A tryptophan, set among aromatic and acidic side chains, marks the site on our target, a DUF2262 domain-containing protein from Flavobacterium. Every structure and binding effect described here is computed, and none is measured in a laboratory.

Target sequence: MQKTAYLNPEEIQLVKLFNSKNKIVSIFYYYWINISNPDEHYSFIDVIEFVFDDNKSLFFKLNEDDSGIGITTEFEFEKYKKSLQTEFLQQIRLQKVEATTLEIWESALITAFQQITFIEEKGNYLNVMFCIEFKNQKIELHFHPVEGLVVSEYDEISE

Starting binder, 71 residues: MRKFKTRAIVIDSDGNESDAAVYDVNEETGTAWAILENEDGDFVEMEVDVDFVDGTYTIDADDLRDYRDVR

Predicted structure:
């Protein structure tokens, strides 16, 4: 199936709803980890969770066909973890890690959340890159077919 | 369900390495499906020959040129 994928209307509506919120208080990474080679694990971020100050979460999750990033409020970590273990004979692990205090997030999170923005292409929104905007900083979240969800600073003035 | 992916590298004749991933490894034929960057900078999926060298699946960049020419 050709993979120039766009966000669906439900995903767009979820982001618009969450863009009315004021502050992200916690961030979690969910690593997909292949441990079949004990000398070299292959891992990537499969899911990022943003927890807002009203205790509601927005999840960015790699699509199962590796075509891009989906957006949801319905992510069941233990159920997904168990399904991976069953499907792959215990060789794929899913590990939840708190990312809130990582350097890339720590400076951003002390300021107000402003919005999540997309790349528009002829009236559609791409599902491969998002910008998480804070008062003084922008964080880029993008899809990489090998590296998974990749987080980087977009703020041209940050040094 | 996502494929059972593992890390691989593409090595050219100069020894330069680039990152890839492989799935559906067939040890009897020495082949796998690879996710890798082509010469145009686009990621593609294609069937390739693989060697398992020092704990890492390795793909010869020259094999990728031959695949492109067949298309």
């Amino acid at each position: 199936m050709q993979k120039t994928a766009y966000l669906n209307p439900e995903e767009i509506q979820l982001v618009k709803l969450f863009n009315s919120k004021n502050k992200i208080v916690s961030i979690f990474y969910y690593y997909w980890i292949n441990i079949s080679n004990p000398d070299e694990h292959y891992s990537f971020i499969d899911v990022i969770e943003f927890v807002f100050d009203d205790n509601k979460s927005l999840f960015f999750k790699l699509n199962e066909d590796d075509s891009g990033i989906g957006i949801t409020t319905e992510f069941e970590f233990e159920k997904y973890k168990k399904s991976l273990q069953t499907e792959f004979l215990q060789q794929i692990r899913l590990q939840k890690v708190e990312a809130t205090t990582l350097e890339i997030w720590e400076s951003a999170l002390i300021t107000a959340f402003q919005q999540i923005t997309f790349i528009e292409e002829k009236g559609n929104y791409l599902n491969v890159m998002f910008c998480i905007e804070f008062k003084n900083q922008k964080i880029e979240l993008h899809f990489h077919p090998v590296e998974g969800l990749v987080v980087s600073e977009y703020d041209e003035i940050s040094e | 369900m996502r494929k059972f992916k593992t890390r691989a590298i593409v090595i050219d004749s100069d020894g330069n390495e680039s990152d890839a991933a492989v799935y559906d490894v067939n040890e009897e034929t020495g082949t796998a499906w690879a996710i890798l960057e082509n010469e145009d900078g686009d990621f593609v999926e294609m069937e390739v020959d693989v060697d398992f060298v020092d704990g890492t699946y390795t793909i010869d960049a020259d094999d990728l040129r031959d695949y492109r020419d067949v298309r």

The binder begins with a loop that lies across target W32, Y42, F44, D66 and F88, while its strands reach target H144, P145 and V146. Each variant mutates the parent, meaning the best binder so far.

## Variant 1: A20Y and T56N

Problem: How do A20Y and T56N alter the predicted interaction?

Solution: It is greatly diminished, so the parent stays. Binder T56, on a strand, hydrogen-bonds to target E40, and asparagine loses that bond. Tyrosine at strand position 20 only grazes target V146, as alanine does. Either mutation could be responsible.

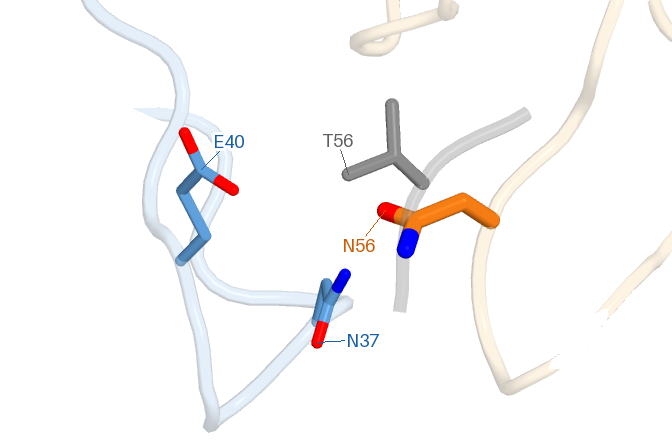
T56N near target N37 and E40, with the old side chain gray, the new one orange and target residues blue. Only one of the repeated predictions is pictured each time, with dashes for its possible hydrogen bonds; a bond that most other predictions lack is treated as absent in the text.

## Variant 2: K5D

Problem: Does K5D make the binder less effective?

Solution: Yes, predicted binding is far weaker, and the parent stays. Binder K5, in the loop, lies against target Y42 and F44, pairs with D66 and hydrogen-bonds to the P145 backbone. With aspartate, no reliable pose emerges. A short acid probably cannot span the rings and is repelled by target D66.

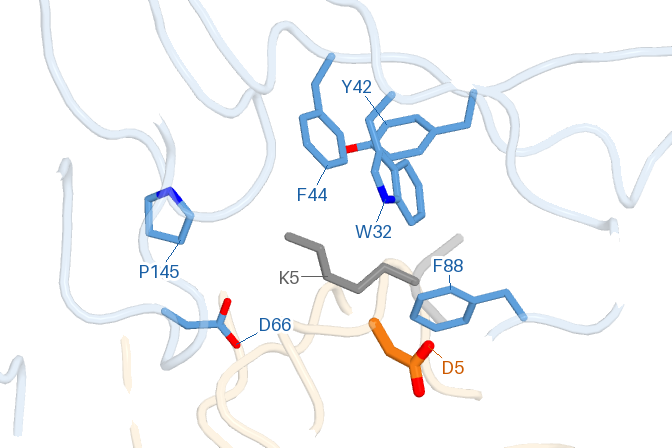
K5D with target W32, Y42, F44, D66 and P145.

## Variant 3: T6S and F43W

Problem: Do T6S and F43W improve binding, or are they a liability?

Solution: They improve predicted binding, and both are carried forward. Serine at strand position 6 hydrogen-bonds to target N34, which threonine only brushes. Tryptophan at strand position 43 covers target H144, P145 and V146 as phenylalanine does, perhaps more fully. Their contributions cannot be separated.

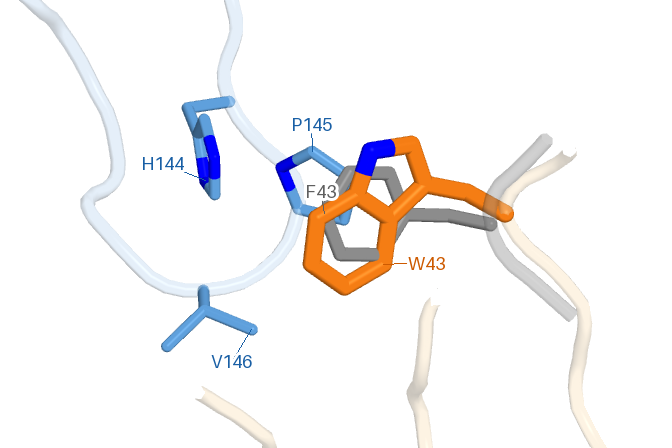
F43W with target H144, P145 and V146.

## Variant 4: R7K

Problem: Does the R7K variant bind more tightly or more loosely than the parent?

Solution: Neither; it is predicted to bind about as well, and the parent stays. Lysine at this strand position keeps arginine's packing on target Y42 but loses its salt bridge to E147, suggesting that the bridge is worth little.

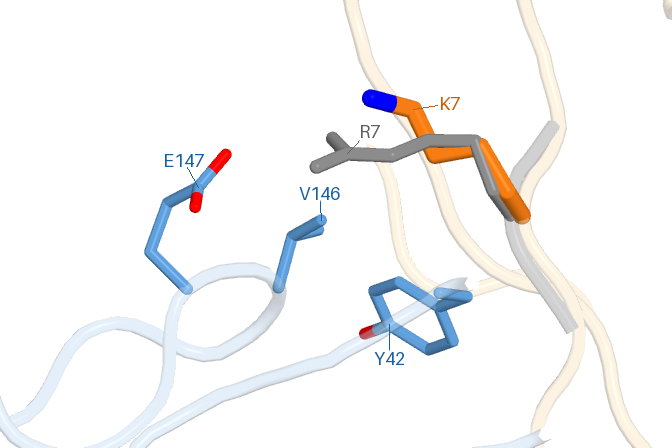
R7K with target Y42, V146 and E147.

## Variant 5: A21L

Problem: Can A21L be regarded as beneficial?

Solution: No, it is predicted to be detrimental and is dropped. Leucine on this strand presses against target Y42 and V146, which alanine hardly reaches. However, binder K5 loses target Y42 and P145, and binder S6 loses its bond to target N34. The added bulk may displace better contacts.

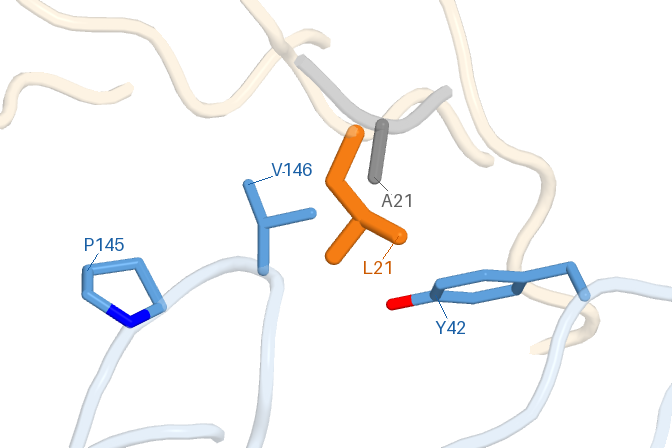
A21L with target Y42, P145 and V146.

## Variant 6: R71L

Problem: How does R71L alter the interaction?

Solution: The predicted interaction is essentially unaltered, and the parent stays. Neither side chain at the binder's tail makes lasting contact with the target.

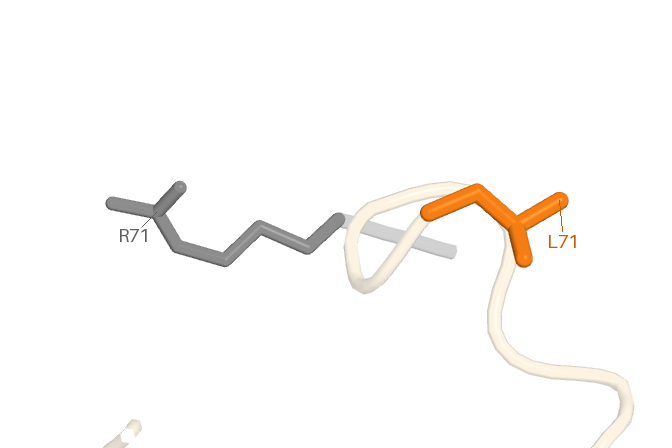
R71L, with the old binder laid onto the new pose and no target residue near enough to draw.

## Variant 7: R7Y

Problem: Does R7Y make the binder less effective?

Solution: No, it is predicted to be about equally effective, and the parent stays. Tyrosine keeps the contact with target Y42 and gives up the bridge to E147. Position 7 does not seem to need a charge.

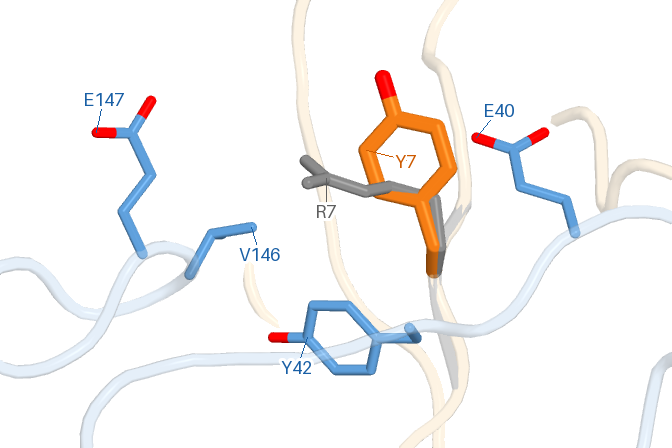
R7Y with target E40, Y42, V146 and E147.

## Variant 8: F4I and E45D

Problem: Are F4I and E45D an improvement or a liability?

Solution: They are a predicted liability and are dropped. In the binder's loop, F4 touches target N34, F88, Q91 and I92, whereas isoleucine keeps only F88 and I92. Shortening the acid at strand position 45 loses a salt bridge to target K3. Either loss could matter.

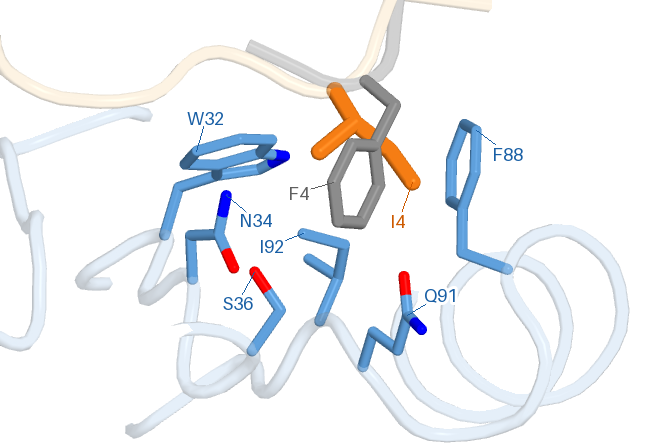
F4I with target N34, F88, Q91 and I92.

## Variant 9: F4M, R7Y and A20Y

Problem: With F4M, R7Y and A20Y, is binding tighter or looser?

Solution: It is predicted to be much looser, so the parent stays. Methionine keeps phenylalanine's partners, binder Y7 trades target E147 for E40, and binder Y20 merely skims target V146. Binder M1 loses target E64 and F88. A20Y also appears in variant 1, making it a suspect, though its own contacts offer no explanation.

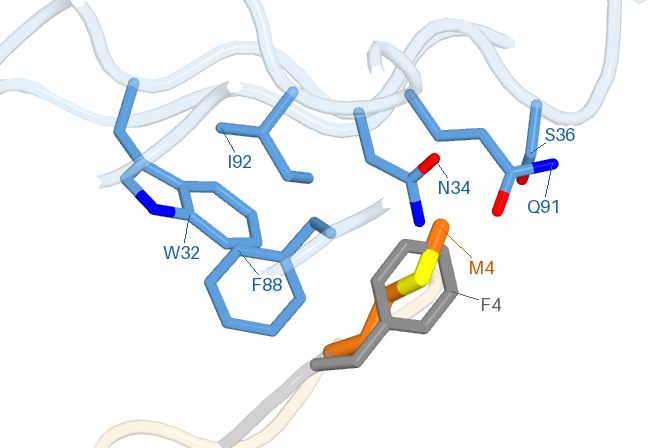
F4M with target N34, F88, Q91 and I92.

## Variant 10: K5R, R7K and A20L

Problem: Can K5R, R7K and A20L be considered beneficial?

Solution: No, they are predicted to be highly detrimental and are dropped. Arginine preserves all the contacts of binder K5, and binder K7 bridges to target E40 in place of E147. Binder L20 has no stable partner, and binder W43 loses target H144 and V146. Bulk at position 20 may disturb the binder's strands, but K5R could also contribute.

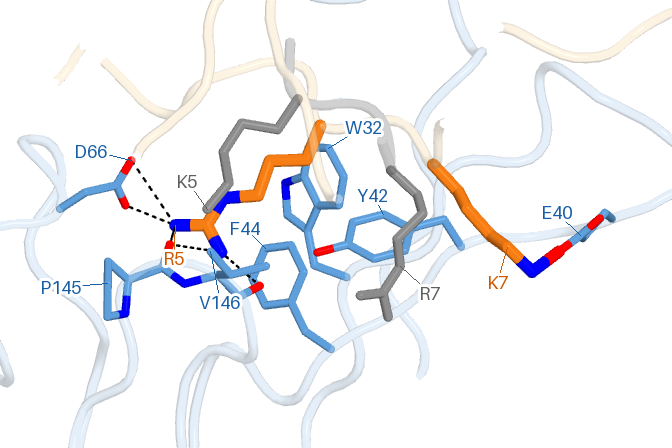
K5R and R7K with target W32, E40, Y42, F44 and D66.

## Variant 11: F4L and S6V

Problem: How do F4L and S6V alter the interaction?

Solution: The predicted interaction is diminished, and the parent stays. Leucine retains phenylalanine's partners, but valine has no hydroxyl to bond with target N34. That loss is a plausible cause, although binder M1 also slips away from target E64 and F88.

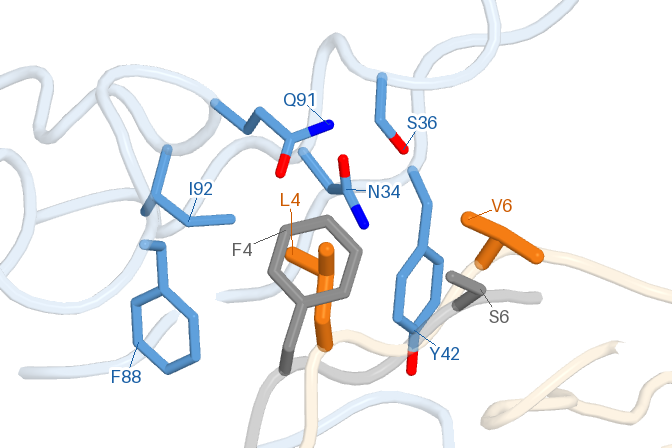
F4L and S6V with target N34, Y42, F88, Q91 and I92.

## Variant 12: K3R

Problem: Does K3R make the binder less effective?

Solution: No, it is predicted to be more effective and is carried forward. The lysine in the binder's loop only brushes target W32 and F88. Arginine forms a salt bridge with target D66 and a hydrogen bond to the D65 backbone. Its broad, charged tip seems to suit this acidic loop, despite the nearby positive charge of target K3.

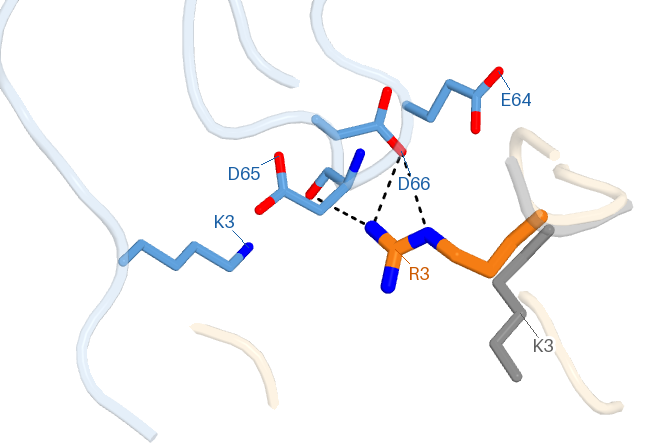
Binder K3R with target K3, E64, D65 and D66.

## Variant 13: R2L

Problem: Does R2L improve binding, or is it a liability?

Solution: Neither; it is predicted to be neutral, and the parent stays. Binder R2, in the loop, bridges to target D46 and D66 and lies against W32, F44 and L62. Leucine loses the bridges but keeps the packing and escapes repulsion from target K61. Nonpolar contact apparently serves this pocket equally well.

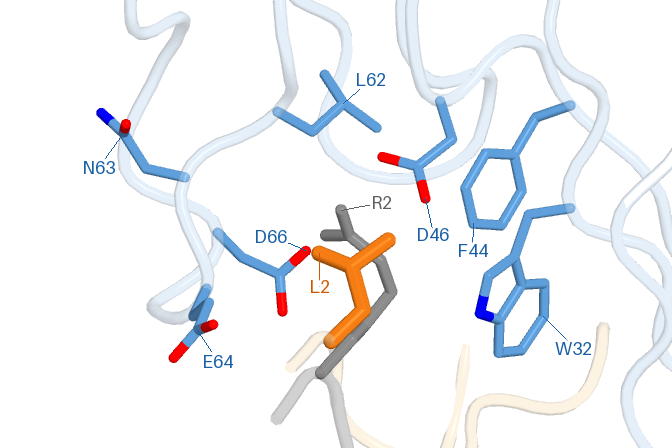
R2L with target W32, F44, D46, L62 and D66.

## Variant 14: F4K

Problem: Does the F4K variant bind more tightly or more loosely?

Solution: It is predicted to bind about as well, so the parent stays. Lysine gives up target N34 and I92, but still rests on F88 and adds a hydrogen bond to Q91. The polar bond may offset the lost packing.

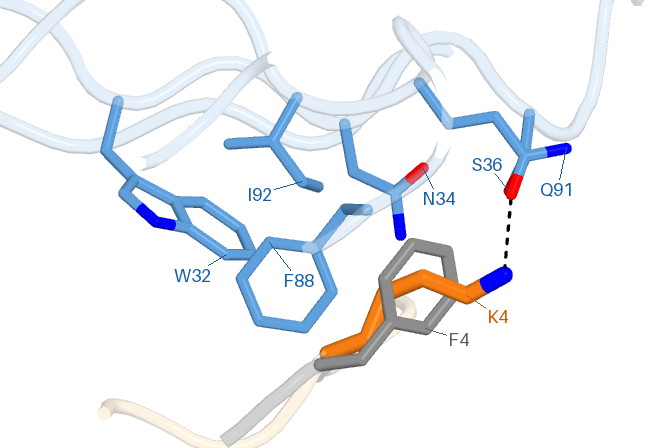
F4K with target N34, F88, Q91 and I92.

## Variant 15: F4K, R7Y and A21V

Problem: Are F4K, R7Y and A21V beneficial together?

Solution: Yes, predicted binding improves, and all three are carried forward. Binder K4 bonds to target Q91, binder Y7 spans target Y42 and V146, and binder V21 firms up a faint contact with V146. The loop also rearranges, bringing binder M1 onto target W32 and F44. F4K and R7Y are each neutral in earlier variants, but A21V is never tested alone, so the gain belongs to the combination.

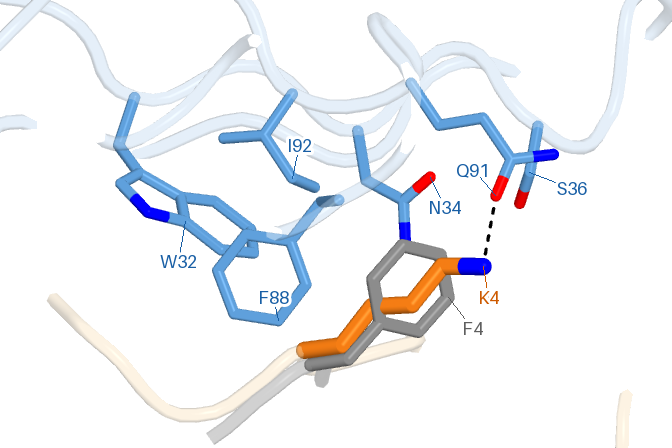
F4K with target W32, F88, Q91 and I92.

## Variant 16: R3A and D19R

Problem: How do R3A and D19R alter the interaction?

Solution: The predicted interaction is sharply diminished, and the parent stays. Alanine loses binder R3's hold on target D65 and D66, while arginine at strand position 19 loses aspartate's contact with target V146. The pose shifts, and binder M1 leaves target W32 and F44. This fits the value of R3 in variant 12, though D19R may share the blame.

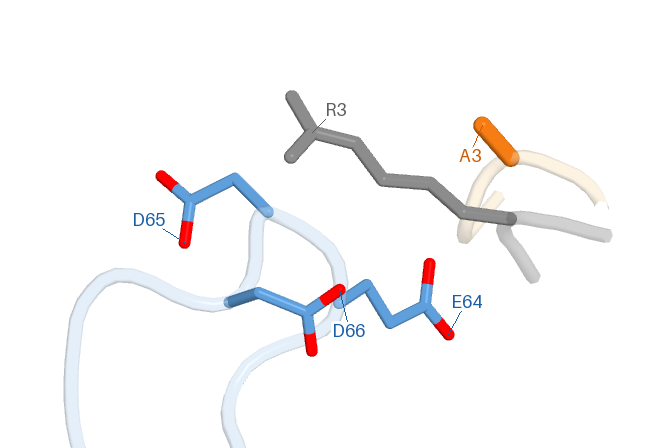
R3A with target E64, D65 and D66.

## Variant 17: R2Y and S6M

Problem: Do R2Y and S6M make the binder less effective?

Solution: Yes, predicted binding weakens, and both are dropped. In this parent, binder R2 bonds to target S83 and E87 on a helix. Tyrosine trades those bonds for packing on L84 and F88. Methionine loses serine's bond to target N34, and binder M1 again leaves target W32 and F44. Any of these changes could contribute.

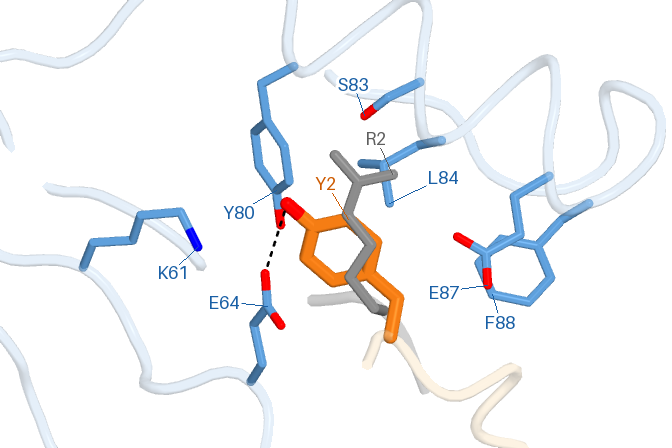
R2Y with target E64, Y80, S83, L84, E87 and F88.

## Variant 18: K4V and F52L

Problem: Do K4V and F52L improve binding, or are they a liability?

Solution: They are predicted to be a serious liability and are dropped. Valine touches target F88 and I92 but loses Q91, and binder M1 comes off target W32 and F44. Binder F52 only grazes target N37, and leucine loses even that. As F52 sits on a strand, an effect on the binder's fold is also possible.

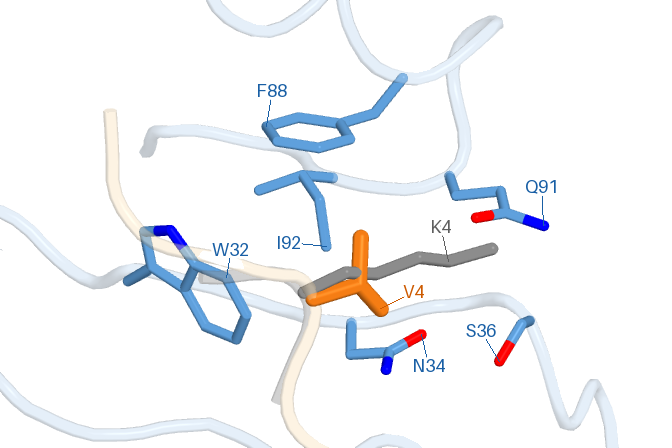
K4V with target F88, Q91 and I92.

## Variant 19: K4M

Problem: Does the K4M variant bind more tightly or more loosely?

Solution: More loosely, according to the prediction, so the parent stays. Methionine keeps target F88 and Q91 and adds I92, but loses the hydrogen bond to Q91. Binder R2 replaces binder M1 against target W32 and F44, suggesting that lysine helps hold the parent's loop arrangement.

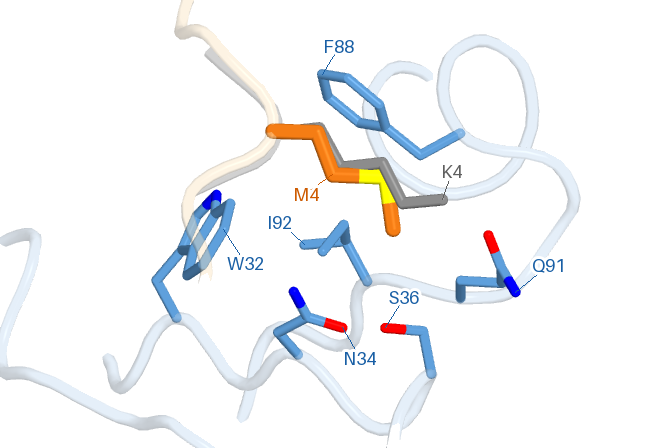
K4M with target W32, F88, Q91 and I92.

## What the target wants

The best design is variant 15, which carries K3R, F4K, T6S, R7Y, A21V and F43W and is predicted to bind far better than the starting binder.

Final sequence: MRRKKSYAIVIDSDGNESDAVVYDVNEETGTAWAILENEDGDWVEMEVDVDFVDGTYTIDADDLRDYRDVR

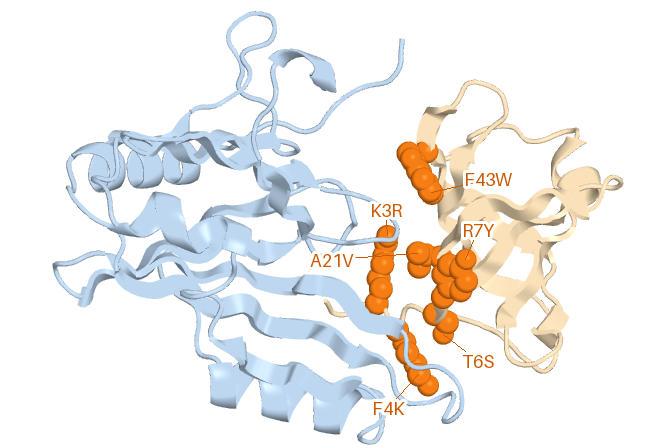
The final complex, with the target pale blue, the binder pale orange and side chains that differ from the start as orange spheres.

The predictions favor an interface led by the binder's first residues. Binder M1 fills the aromatic pocket of target W32 and F44, binder R2 reaches target E87, and arginine at position 3 engages target D65 and D66. Position 5 suits a long, positive side chain that crosses the aromatic rings to target D66. At position 4, lysine's contact with target F88 and bond to Q91 are preferred to methionine's extra packing.

Along the strands, the favored design pairs a small hydroxyl at position 6 with target N34 and places Y7, V21 and W43 around target V146. Position 7 tolerates arginine, lysine or tyrosine, all resting on target Y42.

The predictions argue against aspartate at position 5 and leucine at position 21. Large residues at position 20, nonpolar residues at position 6 and alanine at position 3 also look unfavorable, although each is tested only alongside other mutations.